A nanobody against ribosomal silencing factor RsfS

The starting design is a 114-residue nanobody lying across the strands and neighbouring helices of RsfS from Aeromonadales. Nothing here is measured: both the structures and the effects on binding are computational predictions.

Target sequence: MIINTTNEFDTTAKLQEAAIRSLESSKALDIIAIDVKEHSSITDTMLICTGTSNRHVCAIADRLVDYLAKHGIHGVEVDGTAEGKWVLADLGNVMVHIMQDEARQRYQLENLYRCMAAGIDEQ

Starting nanobody: QVQLVETGGGLVQPGGSLRLSCTASGFRFRSYFETWYRQAPGKQRELVAVIERESGEANYTDSVRGRFTISRDNTKNMVYLQMNSLKPEDTAVYYCNVLVSDSWGQGTQVTVSS

Computed backbone of the complex, before any changes:
């Protein structure tokens, strides 16, 4: 469960901007953001970036968690660190995918989220 | 280790229907989305449909919207793709997948031919 002890990142836009700053400082490559608020029940924004190795991917994730903790956001869950090819950090309103290039190309993650964002809701 | 098994493909006439099934096992971590992809000979693998695991909300690429329906059976841990009004351009090997996994199954061949 995410615990936020400050109002610093109290909107999706502020949280997204903070996450991007951390990703950039960690030398993550090809950072993109996709707004999925109207088409997803689990998050508002998908951030996708690339790490150059298993260690780099995991370091990007660790630094993001540490950065958010220093700003009062705790309990961020991270999945995928054992393999280091594709790591997911769940910030709640922002989900961060940190991937090696091979995984990013294989799964076409940008197309997946753009498909979600462009879809027509039939409910 | 994630294992993916696709079934339900076959030969069908234009305008026909098929229902694809996918079982996925061996998850080590939470899956947020389940997907179907397809790959025709000589083409890149392309996204077809996505379903959010918790909400059941689904979305589709434009070429299949209104014809295909992705669904999930949580009690059997199965994902389905109901394909109606099939066209020759739907001919491909269909693969299911789960996000946060780089494993793929053998896929299931769908051939739409008169």
């Amino acid at each position: 469960m995410i615990i936020n002890t400050t109002n610093e990142f109290d909107t999706t836009a502020k949280l997204q901007e903070a996450a991007i700053r951390s990703l950039e400082s960690s030398k993550a490559l090809d950072i993109i953001a996709i707004d999925v608020k109207e088409h997803s029940s689990i998050t508002d924004t998908m951030l996708i970036c690339t790490g150059t190795s298993n260690r780099h991917v995991c370091a990007i994730a660790d630094r993001l968690v540490d950065y958010l903790a220093k700003h009062g956001i705790h309990g961020v869950e991270v999945d995928g660190t054992a393999e280091g090819k594709w790591v997911l950090a769940d910030l709640g309103n922002v989900m961060v995918h940190i991937m090696q290039d091979e995984a990013r190309q294989r799964y076409q993650l940008e197309n997946l989220y753009r498909c979600m964002a462009a879809g027509i809701d039939e409910q | 280790q994630v294992q993916l098994v696709e079934t339900g493909g076959g030969l069908v006439q234009p305008g026909g229907s098929l229902r694809l099934s996918c079982t996925a096992s061996g998850f080590r971590f939470r899956s947020y989305f389940e997907t179907w992809y397809r790959q025709a000979p000589g083409k890149q693998r392309e996204l077809v449909a996505v379903i959010e695991r918790e909400s059941g909300e689904a979305n589709y690429t434009d070429s299949v919207r209104g014809r295909f329906t992705i669904s999930r059976d949580n009690t059997k841990n199965m994902v389905y793709l109901q394909m109606n009004s099939l066209k020759p351009e739907d001919t491909a090997v269909y693969y299911c997948n789960v996000l946060v996994s780089d494993s793929w199954g053998q896929g299931t061949q769908v051939t739409v031919s008169s």

Numbering runs sequentially along each chain, not by an antibody scheme. In CDR1, R30 pairs with target E77 and D90, while Y32 and F33 cover a hydrophobic patch around target I42. CDR2 hydrogen-bonds to target loop residues S40 and S41, and CDR3 lays L99 and V100 against target W86. The framework also participates, with Y37 and W104 meeting target Y107.

1. Y32L/F33W leaves predicted affinity about the same, so the start remains the incumbent, the best design so far. Binder L32 gives up the hydrogen bond to target D90 and trades target L88 and M95 for T43 and M46, while binder W33 reaches target L112. The new packing may offset what is lost.

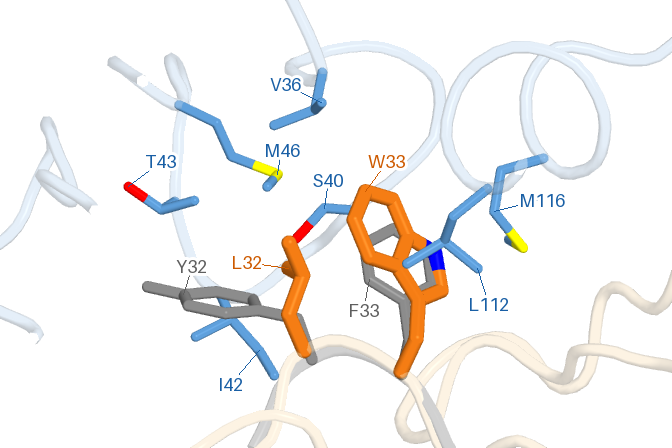
Y32L/F33W near target I42, T43, M46 and L112, with the old binder overlaid on the new pose, old side chains gray, new ones orange and target residues blue. In every panel, a dashed line is a polar contact in that particular model; some don't hold up in repeat predictions, and the text doesn't count them.

2. L99H/S103I comes out level in the prediction and is not kept. Histidine retains target W86 but loses the leucine's contacts with target L109 and L112, and the backbone hydrogen bonds from binder 101 and 103 to target Y107 disappear. Those contacts appear dispensable in this setting.

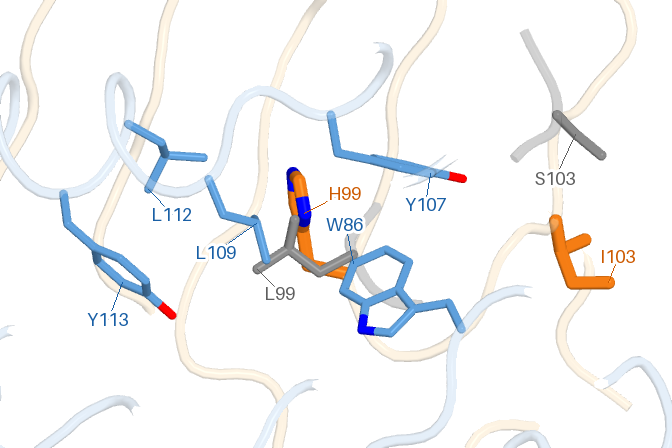
L99H/S103I with target W86, Y107, L109 and L112.

3. S103V makes no appreciable difference to predicted binding, and the incumbent stays. The backbone hydrogen bond to target Y107 goes again, and valine finds no steady partner, suggesting that this CDR3 position contributes little.

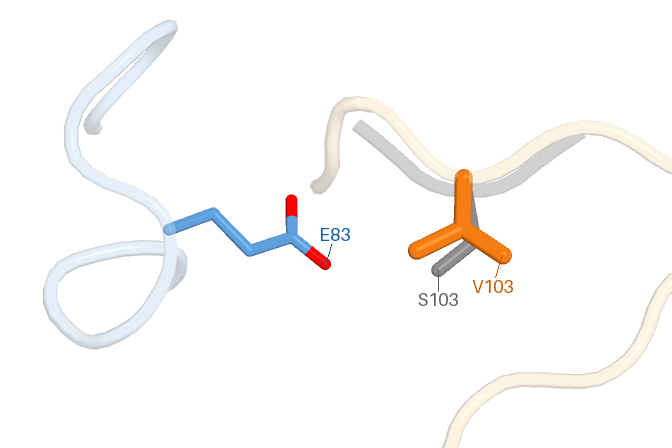
S103V near target E83, with the old binder overlaid on the new pose.

4. With F33M, predicted affinity holds steady, and phenylalanine stays. Methionine keeps target Y113 and M116 but loses I42 and M46, while binder R28 gains a salt bridge to target D79. A flexible hydrophobic side chain seems an adequate substitute for the ring, without offering an advantage.

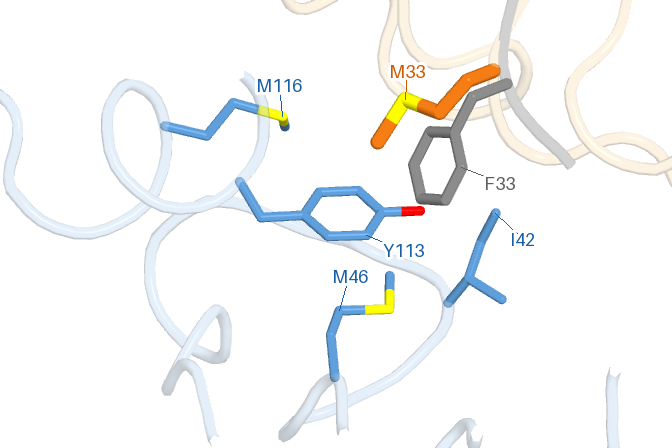
F33M among target I42, M46, Y113 and M116.

5. E57Y/L99I/V100P is predicted to boost binding and becomes the incumbent. In CDR2, a glutamate that only grazes target S40 and S41 gives way to a tyrosine resting on target H39. Binder I99 keeps target W86 and L109, and P100 takes over the valine's contacts with target W86 and L88. Added aromatic packing and a proline-stiffened CDR3 are both plausible causes, but this round cannot separate them.

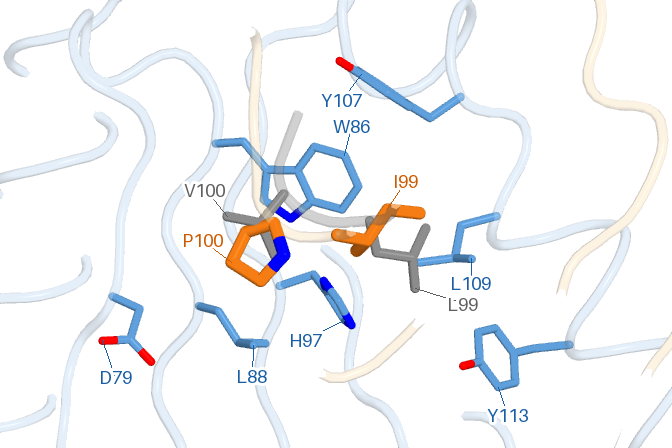
L99I/V100P with target W86, L88 and L109.

6. Y32S is expected to reduce affinity and is dropped. The tyrosine lies against target I42, L88 and M95 and hydrogen-bonds to D90, whereas serine only brushes I42, and the pose shifts. Serine keeps a hydroxyl but presumably lacks the bulk to cover the patch and the reach to meet the carboxylate.

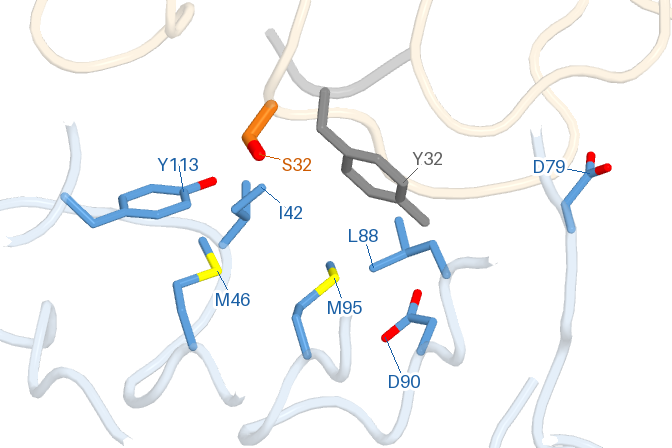
Y32S with target I42, L88, D90 and M95.

7. F33Y/E54G comes out ahead in the prediction, and both substitutions carry forward. Binder Y33 keeps target I42 and Y113 and adds L109, G54 gives up the glutamate's contact with target I42, and the backbone of framework L47 gains a hydrogen bond to target Q108. The benefit could come from a better-seated ring, a more flexible CDR2, or both.

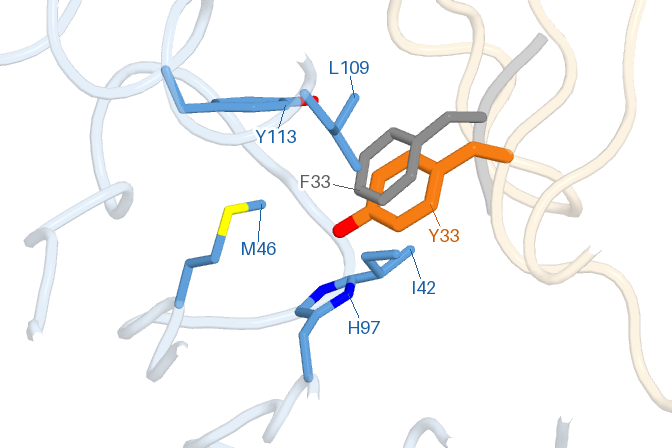
F33Y with target I42, H97, L109 and Y113.

8. Predicted affinity falls sharply with R30H/Y33S/Y57L, leaving the incumbent in place. Binder H30 loses the arginine's salt bridges to target E77 and D90, and S33 loses the packing against target I42, L109 and Y113. Binder L57 still touches target H39 but has no hydroxyl to bond with the backbone of target E38. Any of these losses could contribute.

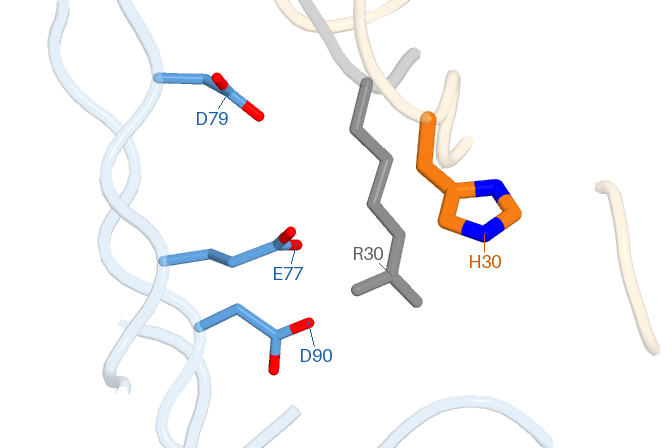
R30H beside target E77, D79 and D90.

9. R30S/Y32S/Y57K is inferior by the score and is set aside. Neither serine holds a steady contact, so CDR1 gives up interactions with target E77, D79 and D90 and with the hydrophobic L88 and M95. Binder K57 preserves the contacts with target H39 and the E38 backbone, which makes CDR1 the likelier source of the loss, though not an isolated one.

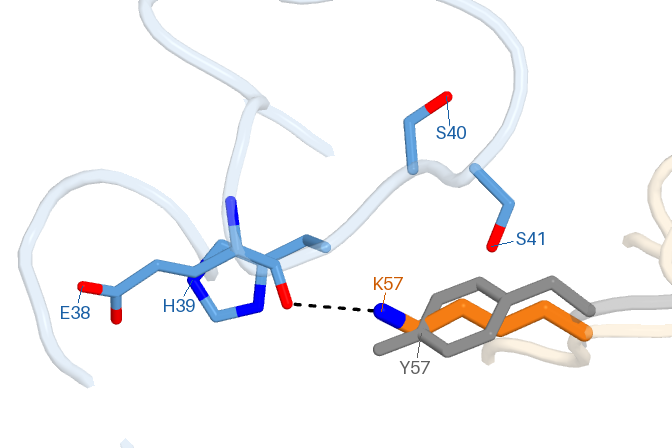
Y57K along target E38, H39, S40 and S41.

10. S101L/S103I is predicted to diminish binding greatly and is not kept. In this incumbent both serines only graze the target, including Y107; afterwards binder L101 brushes target T81 and I103 has no steady partner. Binder Y57 and N59 lose hydrogen bonds to the target backbone, but the local contacts do not explain so large a drop.

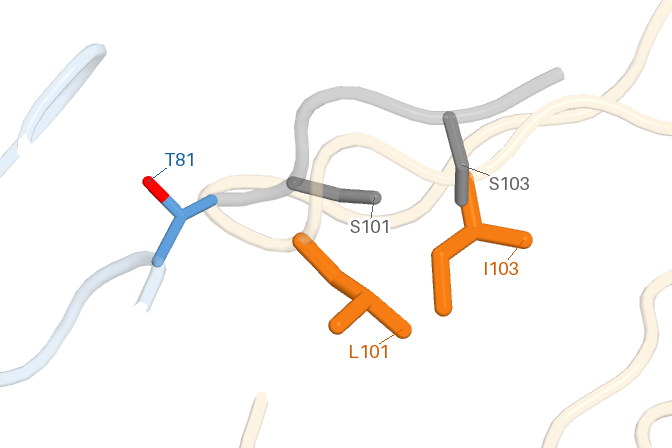
S101L/S103I near target T81.

11. With R28T, predicted affinity rises markedly, giving a new incumbent. Neither residue at this CDR1 position makes steady contact with the target. Nearby, binder Y32 switches a hydrogen bond from target D79 to D90, and binder R30 loses its salt bridge to that same D90. Binder Y33 gains target H97, and V50 moves from target L112 to Y113. The effect is probably indirect, perhaps through how CDR1 seats its aromatic rings.

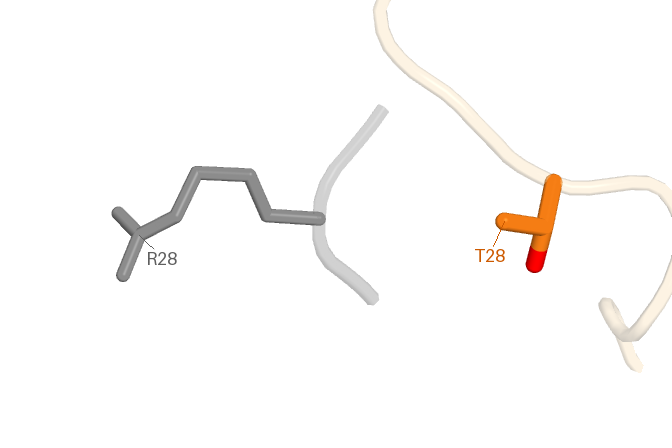
R28T, with the old binder overlaid on the new pose and no target residue close enough to draw.

12. Y32F/Y33F/Y57F comes out far behind in the prediction, so the tyrosines stay. Binder F32 keeps much of the hydrophobic packing but cannot hydrogen-bond to target E77 and D90. The pose shifts, with F33 moving toward target M46 and M116, and F57 leaving the target's H39 loop for M116, G119 and D121. Only hydroxyls are removed, so at least one of them probably helps hold the binder in register.

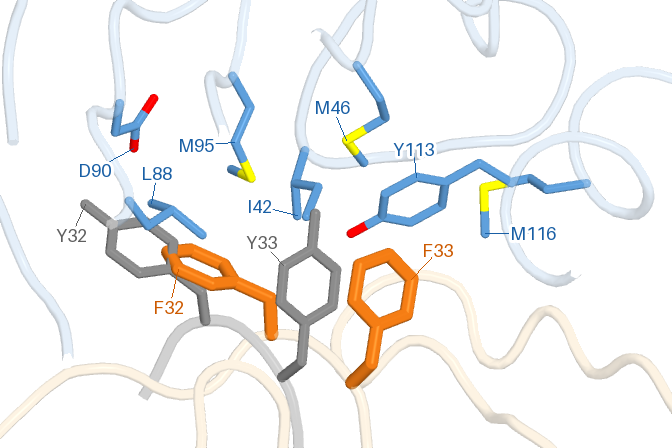
Y32F/Y33F with target I42, M46, D90 and Y113.

13. Y32V/E52A/N97E is far inferior by the score and is discarded. The model cannot place this binder reliably, so there are no new contacts to interpret. The substitutions remove the Y32 ring and the E52 carboxylate, which hydrogen-bonds to target S40, S41 and Y113, and put a charge where N97 grazes target Y107. Their individual costs are unknown.

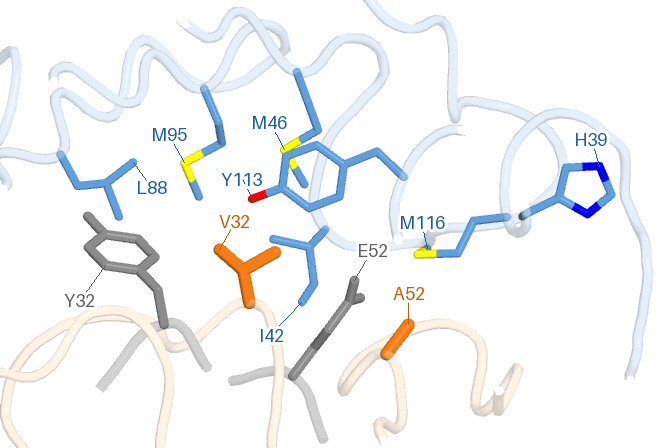
Y32V/E52A with target H39, I42, L88 and Y113.

14. Y32S/P100G is expected to reduce affinity substantially, and the incumbent stands. Binder S32 retains only target I42, while G100 merely skims target W86 where proline covers D79, G80, W86 and L88. The pose shifts, and binder Y33 loses target H97 and L109, consistent with both loops losing their footing on the target's strands.

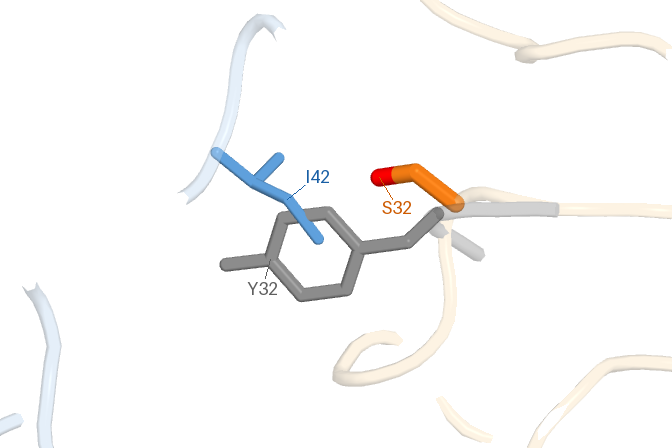
Y32S beside target I42, with the old binder overlaid on the new pose.

15. P100G alone makes predicted affinity fall steeply, so proline stays. Glycine again gives up target D79, G80 and L88 and keeps only a glancing contact with W86. This isolates binder position 100 as important, probably because proline supplies both a compact nonpolar surface and a restrained backbone, and glycine offers neither.

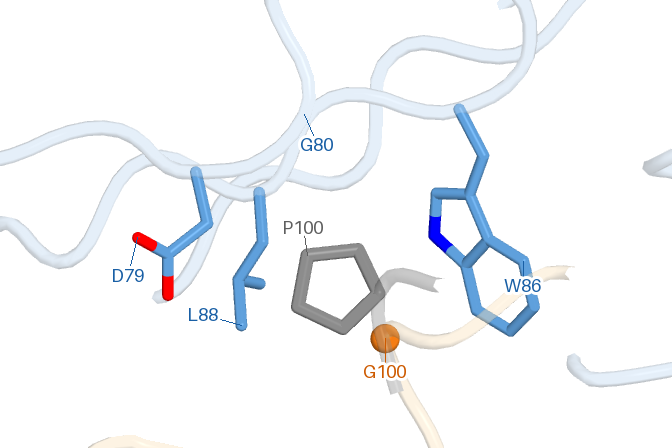
P100G with target D79, G80, W86 and L88.

16. Y32S/E34M/G56D is roughly tied with the incumbent in the prediction and is not adopted. None of the new residues steadily touches the target, and binder Y33 loses much of its packing. However, binder R53 now lies against target I42 and forms salt bridges with D79 and D90. It may stand in for the missing tyrosine, which would explain why Y32S is tolerated here but not alone.

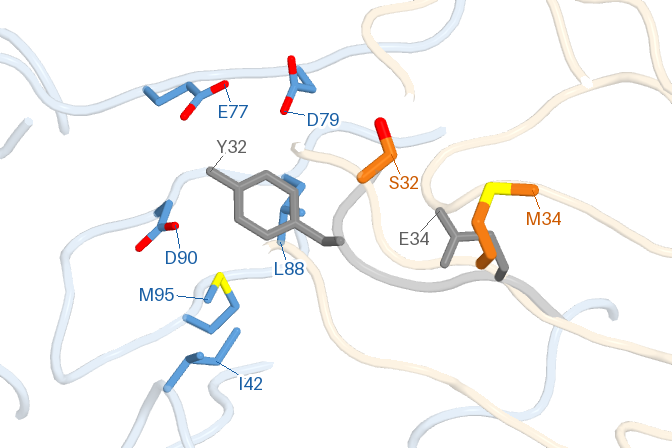
Y32S/E34M with target I42, D79, L88 and D90.

The best design overall is the incumbent from round 11. It carries R28T/F33Y/E54G/E57Y/L99I/V100P, has a confidently modelled interface and is predicted to bind far better than the start.

Final nanobody: QVQLVETGGGLVQPGGSLRLSCTASGFTFRSYYETWYRQAPGKQRELVAVIERGSGYANYTDSVRGRFTISRDNTKNMVYLQMNSLKPEDTAVYYCNVIPSDSWGQGTQVTVSS

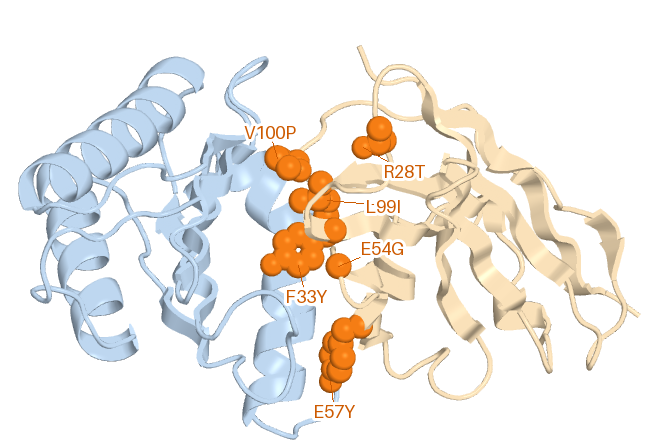
The final complex, with the target pale blue, the binder pale orange and side chains that differ from the start as orange spheres.

Against this target, the predictions favor side chains that combine hydrophobic packing with hydrogen bonding. Tyrosine suits binder 32, where it covers target I42, L88 and M95 and reaches the acidic E77 and D90. Binder 33 appears to need bulk against target I42, L109 and Y113, and binder 57 a side chain that lies along the target's H39 loop. The best design has tyrosine at both, although each arrives with other substitutions. Proline is favored at binder 100 against target W86 and L88, and threonine over arginine at binder 28, despite making no steady contact. Binder E52 and the framework contacts around target Y107 and Q108 complete the core of the interface, though none is tested alone.

The predictions disfavor glycine at binder 100, serine at 32 unless another residue takes over its role, removing the hydroxyls at 32, 33 and 57 together, and pairing bulky hydrophobic residues at 101 and 103.